Client: The target is the antibiotic biosynthesis monooxygenase from Campylobacter: MIVVMNKFNIKNEFVDEFIERWKNRNSYLSSVDGFVEFHLLKASPETNYCVVSSFVKWQNFKSFENWTKSNEFKKAHANAGETAHMHFKNANLEIYEVVI

The starting nanobody, numbered sequentially along its chain, is: QVQLQESGGGLVQPGGSLRLSCAASGSIASINIMGWYRQAPGKQRELVAAIDYYGYAEYADSVKGRFTISRDNAKNTVYLQMNSLKPEDTAVYYCTADDSYRRPTYWGQGTQVTVSS

Predicted starting complex, target first:
């Protein structure tokens, strides 16, 4: 099992809008092979930004890799560039193996 | 493997414009960071601009307001629009792509940009 976290650094004034956009796009992930669970996480805000992170558990790395190449991924990310102005700095992707 | 193919370099007069393109092919992760570095003769390689998958762009101070980075995620292609070019912009420009799985950074072969009368 693996966990993939995609950590977005969102300007504080856009956090609520960014989260709302995620709610409207969540329908594609639940049907993907090897998907286990999803959460959108919100950290305590920093001075100029707040970390908003996707948390996705996958059965294995191959399932995640297949997702990133799938039509469902393309549909979910068709408008990814529209939020560019909301970001304070680059997103950070982290991959963890579940060991317990 | 991942291959990065740069194009659009050349000779241009001061004040002119060039548009660089770089297409990534092969087994690169779909979520990636693409960018441009440059190296002038006798200097260290320096960042010019980078853009993440979600469209957030960063620029070196020396190119802000003159250069614009953009990307087409469907084509795995990054672009650098270079306006108001100066002789000090003369360098080999290298396309980069960072695999979002933490490994590795891929580099193109470079394309020469020469700004000269």
């Amino acid at each position: 099992m693996i966990v993939v976290m995609n950590k977005f650094n969102i300007k504080n004034e856009f956090v609520d809008e960014f989260i709302e956009r995620w709610k409207n796009r969540n329908s594609y992930l639940s049907s993907v092979d090897g998907f286990v669970e999803f959460h959108l996480l919100k950290a305590s805000p920093e001075t100029n930004y707040c970390v908003v992170s996707s948390f996705v558990k996958w059965q294995n790395f191959k399932s995640f890799e297949n997702w990133t190449k799938s039509n469902e991924f393309k549909k979910a990310h068709a408008n990814a560039g529209e939020t560019a102005h909301m970001h304070f700095k680059n997103a950070n992707l982290e991959i963890y193996e579940v060991v317990i | 493997q991942v291959q990065l193919q740069e194009s659009g370099g050349g000779l241009v007069q001061p004040g002119g414009s060039l548009r660089l393109s770089c297409a990534a092919s092969g087994s690169i992760a779909s979520i990636n960071i693409m960018g441009w570095y440059r190296q002038a003769p006798g200097k260290q390689r320096e960042l010019v601009a980078a853009i993440d998958y979600y469209g957030y762009a960063e620029y070196a101070d020396s190119v802000k307001g003159r250069f614009t980075i953009s990307r087409d995620n469907a084509k795995n292609t990054v672009y650098l629009q270079m306006n108001s070019l100066k002789p000090e912009d003369t360098a080999v420009y290298y396309c980069t792509a960072d695999d979002s799985y933490r490994r590795p950074t891929y580099w193109g072969q470079g394309t020469q940009v020469t700004v000269s009368s």

Consultant: All structures and effects here are computed, not measured by experiment.

Client: Is D52P+S100A+Y101L in the binder harmful or helpful?

Consultant: Very harmful, the predictions suggest. In the starting design, D52 hydrogen-bonds to the target's A91 backbone, S100 touches its L93, and Y101 lies against its F61, F64, L93 and I95. Proline cannot offer aspartate's side-chain bond, and leucine covers less surface than tyrosine. No reliable pose emerges, so the blame cannot be apportioned.

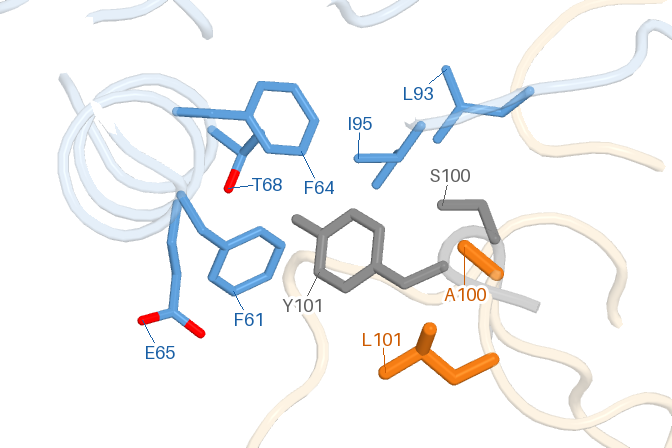
Y101L and S100A laid onto the earlier pose near target F61, F64, L93 and I95, with old side chains gray, new ones orange and target residues blue. Dashes in these pictures mark polar contacts in a single prediction; only those that persist from model to model count as bonds in the text.

Client: Which direction does affinity move with Y54L+G55Q+Y56D?

Consultant: Its predicted value stays about level, though the pose changes. Position 54 leaves the target's N6, F8, H87 and A91 for F64, F73 and L93. Position 56 trades packing along the target's H87–N90 loop for hydrogen bonds to N90 and the A91 backbone, while Q55 finds no lasting partner. The starting design remains the parent sequence.

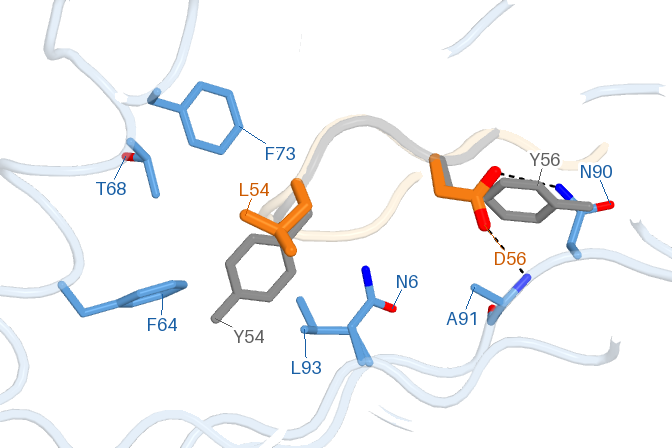
Y54L and Y56D near target F64, F73, N90 and L93, with the old binder laid onto the new pose.

Client: Does Y54F+Y101W improve complementarity at the interface?

Consultant: No, predicted binding worsens. Phenylalanine lacks the hydroxyl that Y54 offers the target's N6, and tryptophan adds bulk at 101. Without a dependable pose, though, the contacts cannot tell us whether either matters.

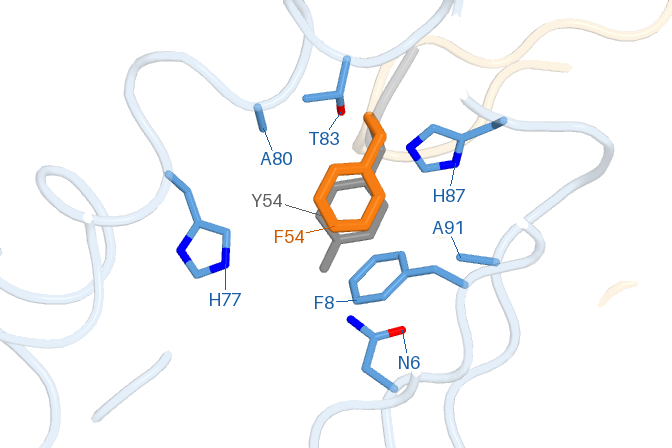
Y54F laid onto the earlier pose near target N6, F8, H87 and A91.

Client: Does Y56F+Y101W disrupt association with the target?

Consultant: No, modelled association is essentially unaffected. F56 still lines the target's H87–N90 loop, without the hydrogen bond to the F88 backbone. W101 keeps the tyrosine's hydrophobic partners and rests against the target's T68 instead of bonding to it. The rings seem to matter more than their hydroxyls here. The parent sequence stays.

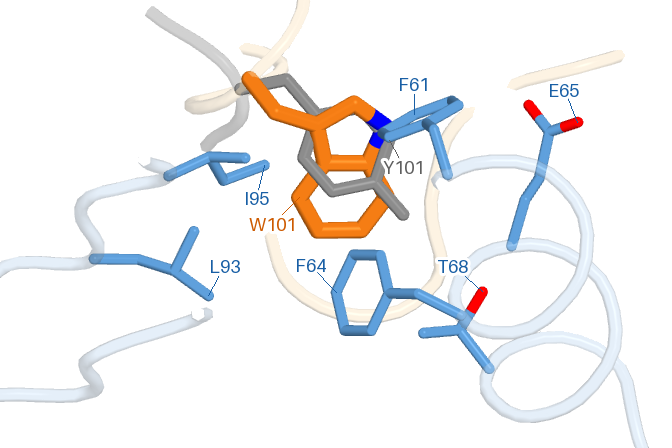
Y101W near target F61, F64, T68, L93 and I95.

Client: Can I order Y53F+S100A without worrying about losing binding?

Consultant: Yes, binding is predicted to improve, and this becomes the parent sequence. F53 meets the target's F73 and H77 just as the tyrosine does. A100 drifts off the target's L93, and the binder's Y101 loses its bond to T68. These contacts do not explain the gain.

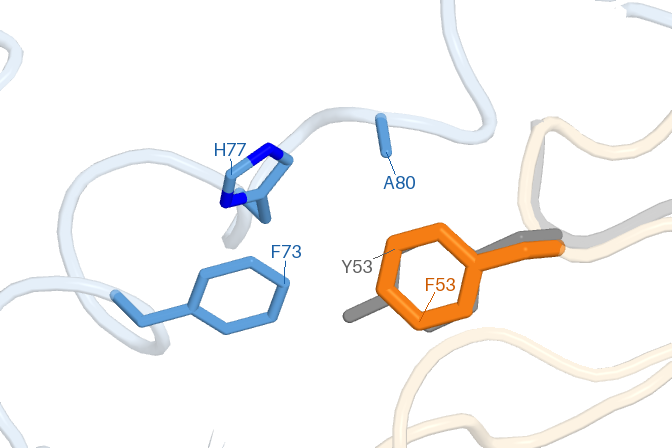
Y53F near target F73, H77 and A80.

Client: Is D52L+F53I harmful or helpful?

Consultant: Severely harmful, by prediction, with no credible pose. Leucine cannot make D52's hydrogen bond to the target's A91 backbone, and isoleucine offers no flat ring to its F73 and H77. Either loss could be responsible.

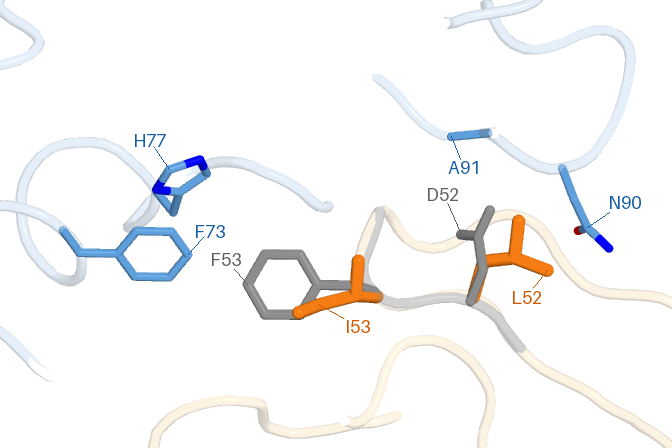
D52L and F53I laid onto the earlier pose near target F73, H77, N90 and A91.

Client: Which way does affinity go with S30D+Y54S+Y56F?

Consultant: Sharply downward in the predictions, and the pose is uncertain. Aspartate puts a charge where S30, in CDR1, bonds to the target's T68 backbone. Serine removes the ring that fills the space by the target's N6, F8, H87 and A91. Since Y56F is tolerated in step 4, I suspect the other swaps more.

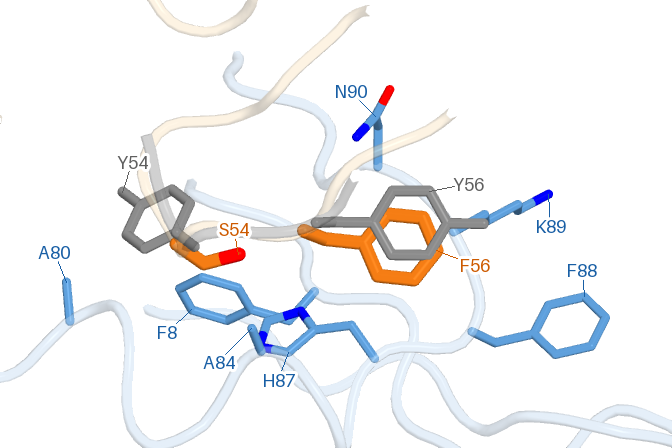
Y54S and Y56F near target F8, H87, F88, K89 and N90.

Client: Does I31F+Y56G give a better fit?

Consultant: No, computed binding weakens. F31 extends isoleucine's contact with the target's F73 to F64, T68 and L93, but G56 only grazes the loop that the tyrosine covers. The binder's Y54 also slips from the target's N6, H87 and A91 toward H77. Losing the ring at 56 may unsettle CDR2.

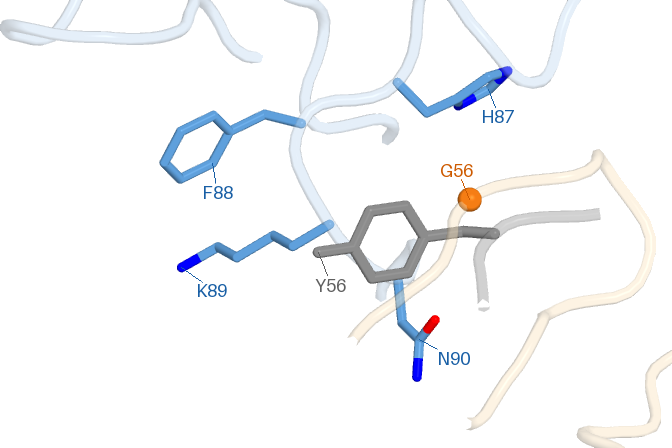
Y56G near target H87, F88, K89 and N90.

Client: Does G55R+Y101W disrupt association?

Consultant: No, predicted association is strongly promoted, making this the new parent sequence. Glycine scarcely reaches the target's A84, whereas R55 rests on its G81, where the lack of a side chain leaves room. W101 keeps the target's F61 and I95 and exchanges F64 and L93 for Y96. The binder's S30, N32 and E58 pick up the target's F61, L93 and N90, respectively. The gain may reflect this broader reseating, since Y101W brings none in its earlier pairings.

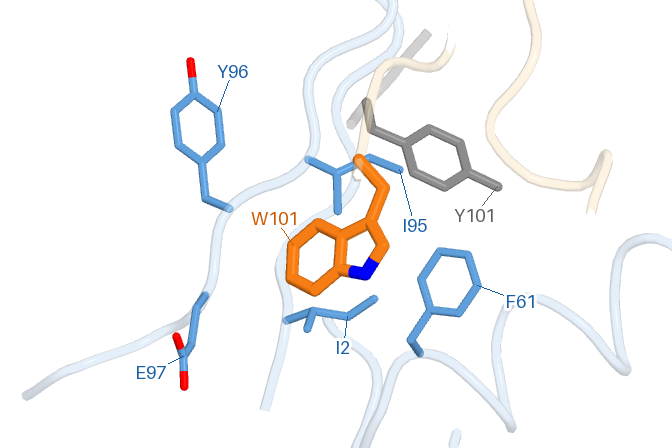
Y101W near target F61, I95, Y96 and E97, with the old binder laid onto the new pose.

Client: Can I safely order A29H+W101V?

Consultant: No, binding is expected to drop steeply. V101 holds only the target's I95, giving up F61 and Y96. H29 moves to the target's F61 from the helical patch of F64, E65 and T68 that alanine fits. Valine is probably too small for its site, and histidine may be too large.

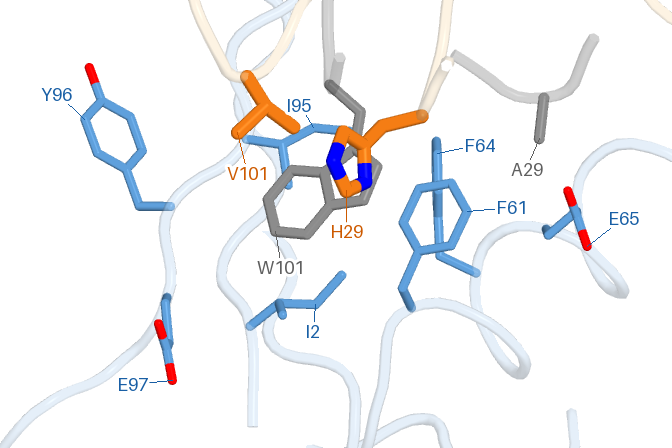
W101V and A29H near target F61, F64, E65, I95 and Y96.

Client: Is N32G+R55L harmful or helpful?

Consultant: Helpful, according to the predictions, so both swaps join the parent sequence. L55 covers the target's G81 as arginine does, suggesting that this contact needs no charge. G32 gives up a bond to the target's A91 backbone and most of its contact with L93. Meanwhile the binder's E58 gains the target's K89, and W101 gains E97. Neither swap can claim the credit alone.

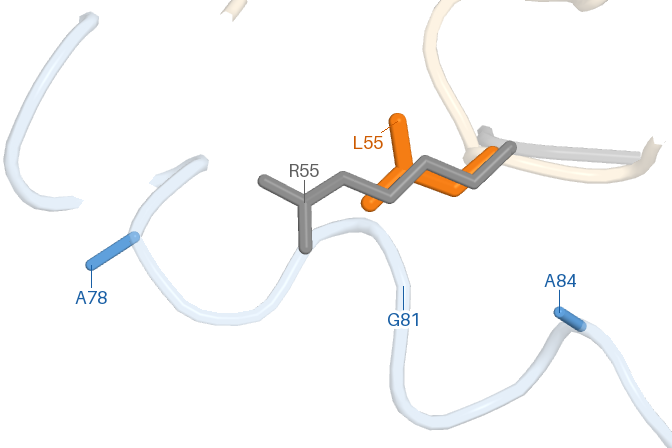
R55L near target A78, G81 and A84.

Client: Where does affinity move with Y54F+L55T?

Consultant: Far downward, as modelled. F54 keeps the target's N6 and F8, but loses the hydrogen bond to N6 and trades H87 for H77. T55 still touches the target's G81, while the binder's F53 and A100 lose A80 and E94. Short, branched threonine may cover the helix less well than leucine, though this pairing cannot establish that.

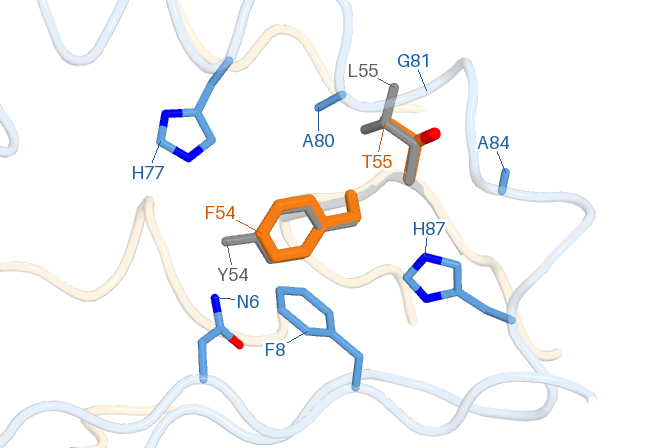
Y54F and L55T near target N6, F8, H77, G81 and H87.

Client: Does I33T+W101Y improve complementarity?

Consultant: No, predicted binding is about unchanged, and the parent sequence stands. T33 only brushes the target's N90, where isoleucine sits snugly. Y101 retains the target's F61 and I95 but lets go of I2, Y96 and E97. An aromatic ring on F61 and I95 seems to be the essential part.

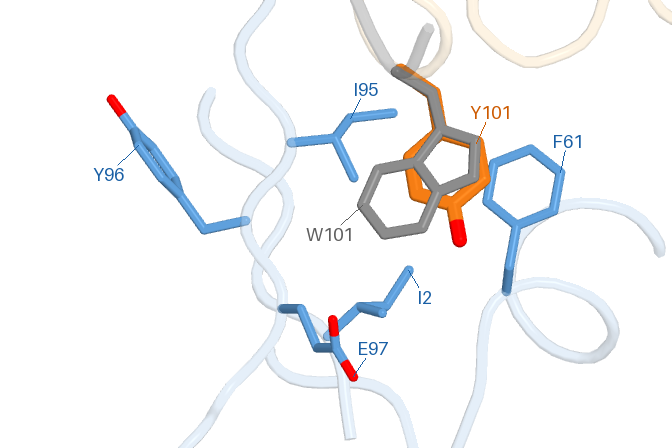
W101Y near target I2, F61, I95, Y96 and E97.

Client: Does Y54F+Y56F+P104V disrupt association?

Consultant: No, computed association improves, and all three swaps enter the parent sequence. F54 loses the bond to the target's N6 but still packs there and on F8, exchanging H87 for A91. F56 loses the bond to the target's F88 backbone but keeps the loop contacts and its own backbone bond to N90. Neither proline nor valine at 104 engages the target steadily. The contacts leave the gain unexplained, but Y54F is evidently tolerable, which casts more suspicion on L55T in step 12.

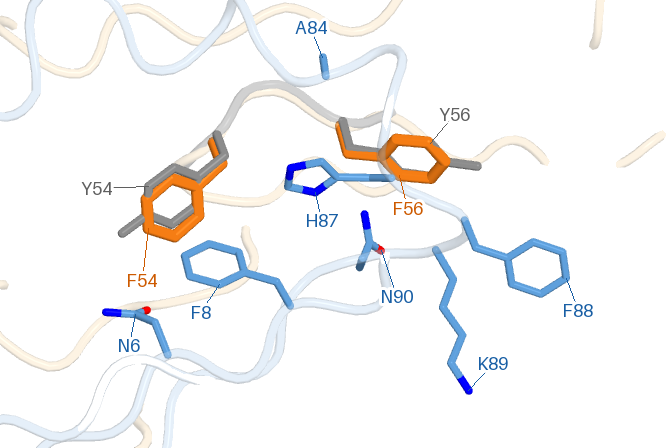
Y54F and Y56F near target N6, F8, H87, F88, K89 and N90.

Client: Can I order D52I+A100T without risking binding?

Consultant: No, predicted binding falls heavily and no convincing pose remains. Isoleucine removes D52's bond to the target's A91 backbone, and threonine adds a polar branch where A100 now sits against its L93 and I95. Every nonpolar replacement of D52 so far fares badly, though always alongside other swaps.

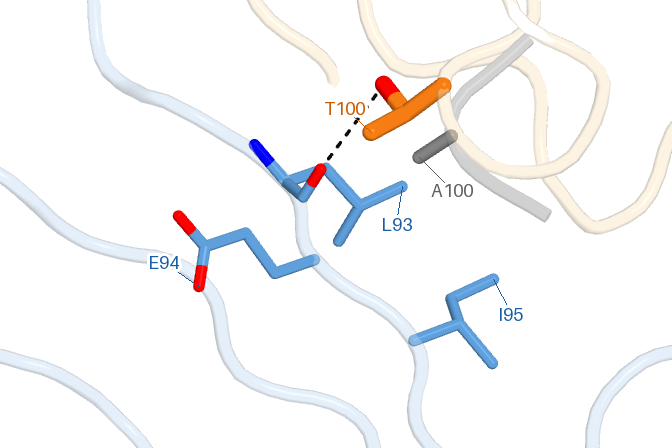
A100T near target L93, E94 and I95.

Client: Is A29K+S30M harmful or helpful?

Consultant: Very harmful, the modelling indicates. K29 leaves the target's E65 and T68 for F61. M30 spreads beyond serine's contact with F61 onto F64, L93 and I95. Yet CDR2 shifts, with F53, F54 and L55 losing the target's H77, A91 and G81, respectively. Extra bulk in CDR1 may lever it out of place.

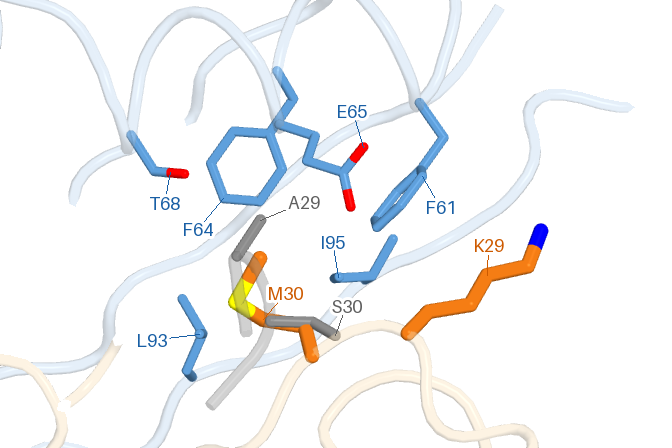
S30M and A29K near target F61, F64, E65, T68, L93 and I95.

Client: Which direction does affinity take with I31F+F56Y?

Consultant: Steeply downward, by prediction. F31, like isoleucine, hardly reaches the target's L93. Y56 stays on the target's loop, trading F88 for A84, and the binder's F54 loses A91. Such modest changes do not explain the drop. Tyrosine at 56 serves earlier parent sequences well, so I31F is the likelier cause.

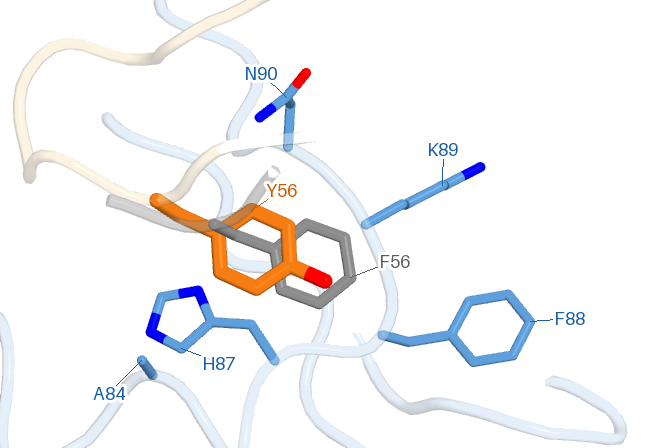
F56Y near target A84, H87, F88, K89 and N90.

Client: Does F53Y+F54Y improve the fit?

Consultant: No, modelled binding holds about steady, so the phenylalanines stay. Y53 keeps the target's F73 and H77. Y54 regains the hydrogen bond to the target's N6 and keeps F8, but loses A91. Both sites appear to accept either ring.

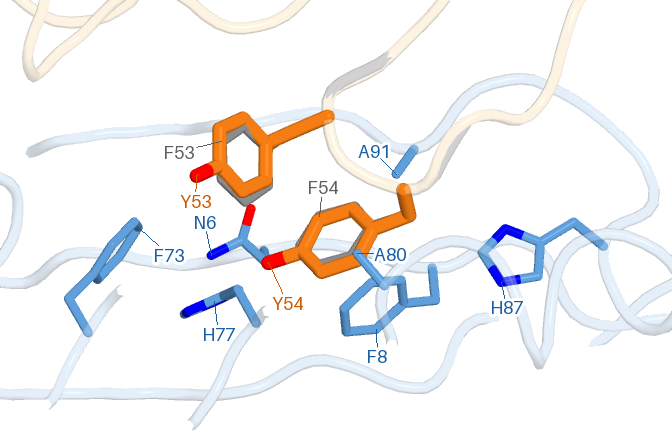
F54Y and F53Y near target N6, F8, F73, H77 and A91.

Client: Does G32F+F54L disrupt association?

Consultant: Yes, predicted association is badly disrupted. L54 retains only the target's F8, while F32, unlike glycine, presses on N6, A91 and L93. The new ring thus takes over part of F54's site, apparently a poor substitute, and the binder's I33 loses the target's N90.

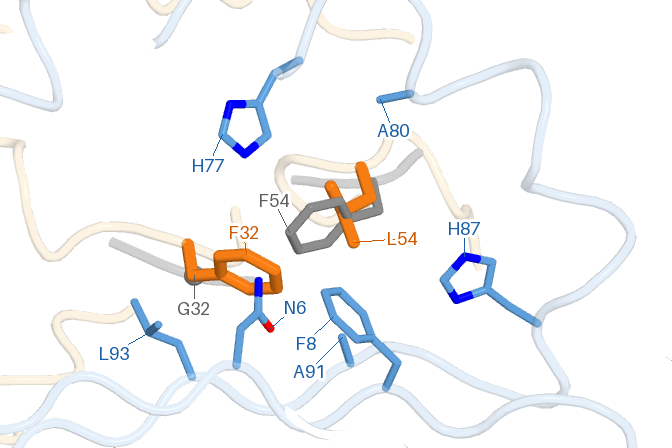
F54L and G32F near target N6, F8, A91 and L93.

Client: Which design comes out best, and what does this target want?

Consultant: The parent sequence from step 14, carrying N32G+Y53F+Y54F+G55L+Y56F+S100A+Y101W+P104V, is predicted to bind far better than the start: QVQLQESGGGLVQPGGSLRLSCAASGSIASIGIMGWYRQAPGKQRELVAAIDFFLFAEYADSVKGRFTISRDNAKNTVYLQMNSLKPEDTAVYYCTADDAWRRVTYWGQGTQVTVSS

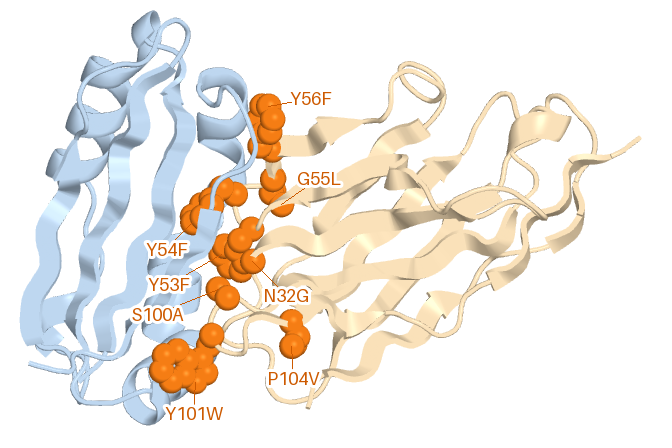
The whole final complex, with the target pale blue, the binder pale orange and side chains that differ from the start as orange spheres.

Consultant: The predictions favor an aromatic CDR2, with position 53 on the target's F73 and H77, 54 on its N6 and F8, and 56 along its H87–N90 loop. Phenylalanine suits all three, and the hydroxyls look dispensable. They also favor keeping the binder's D52 for its bond to the target's A91 backbone, and leucine at 55 over the target's G81. The binder's E58 adds contact with the target's K89 and N90.

In CDR3, they favor tryptophan or tyrosine at 101 against the target's F61 and I95, with a small alanine at 100. In CDR1, they favor small residues at 29, 30 and 32.

Because the swaps come in combinations, these preferences are inferences. On that basis, avoid nonpolar replacements for D52, smaller nonaromatic residues in place of the rings, threonine at 55, and added bulk at 29 through 32, even where it makes new contacts.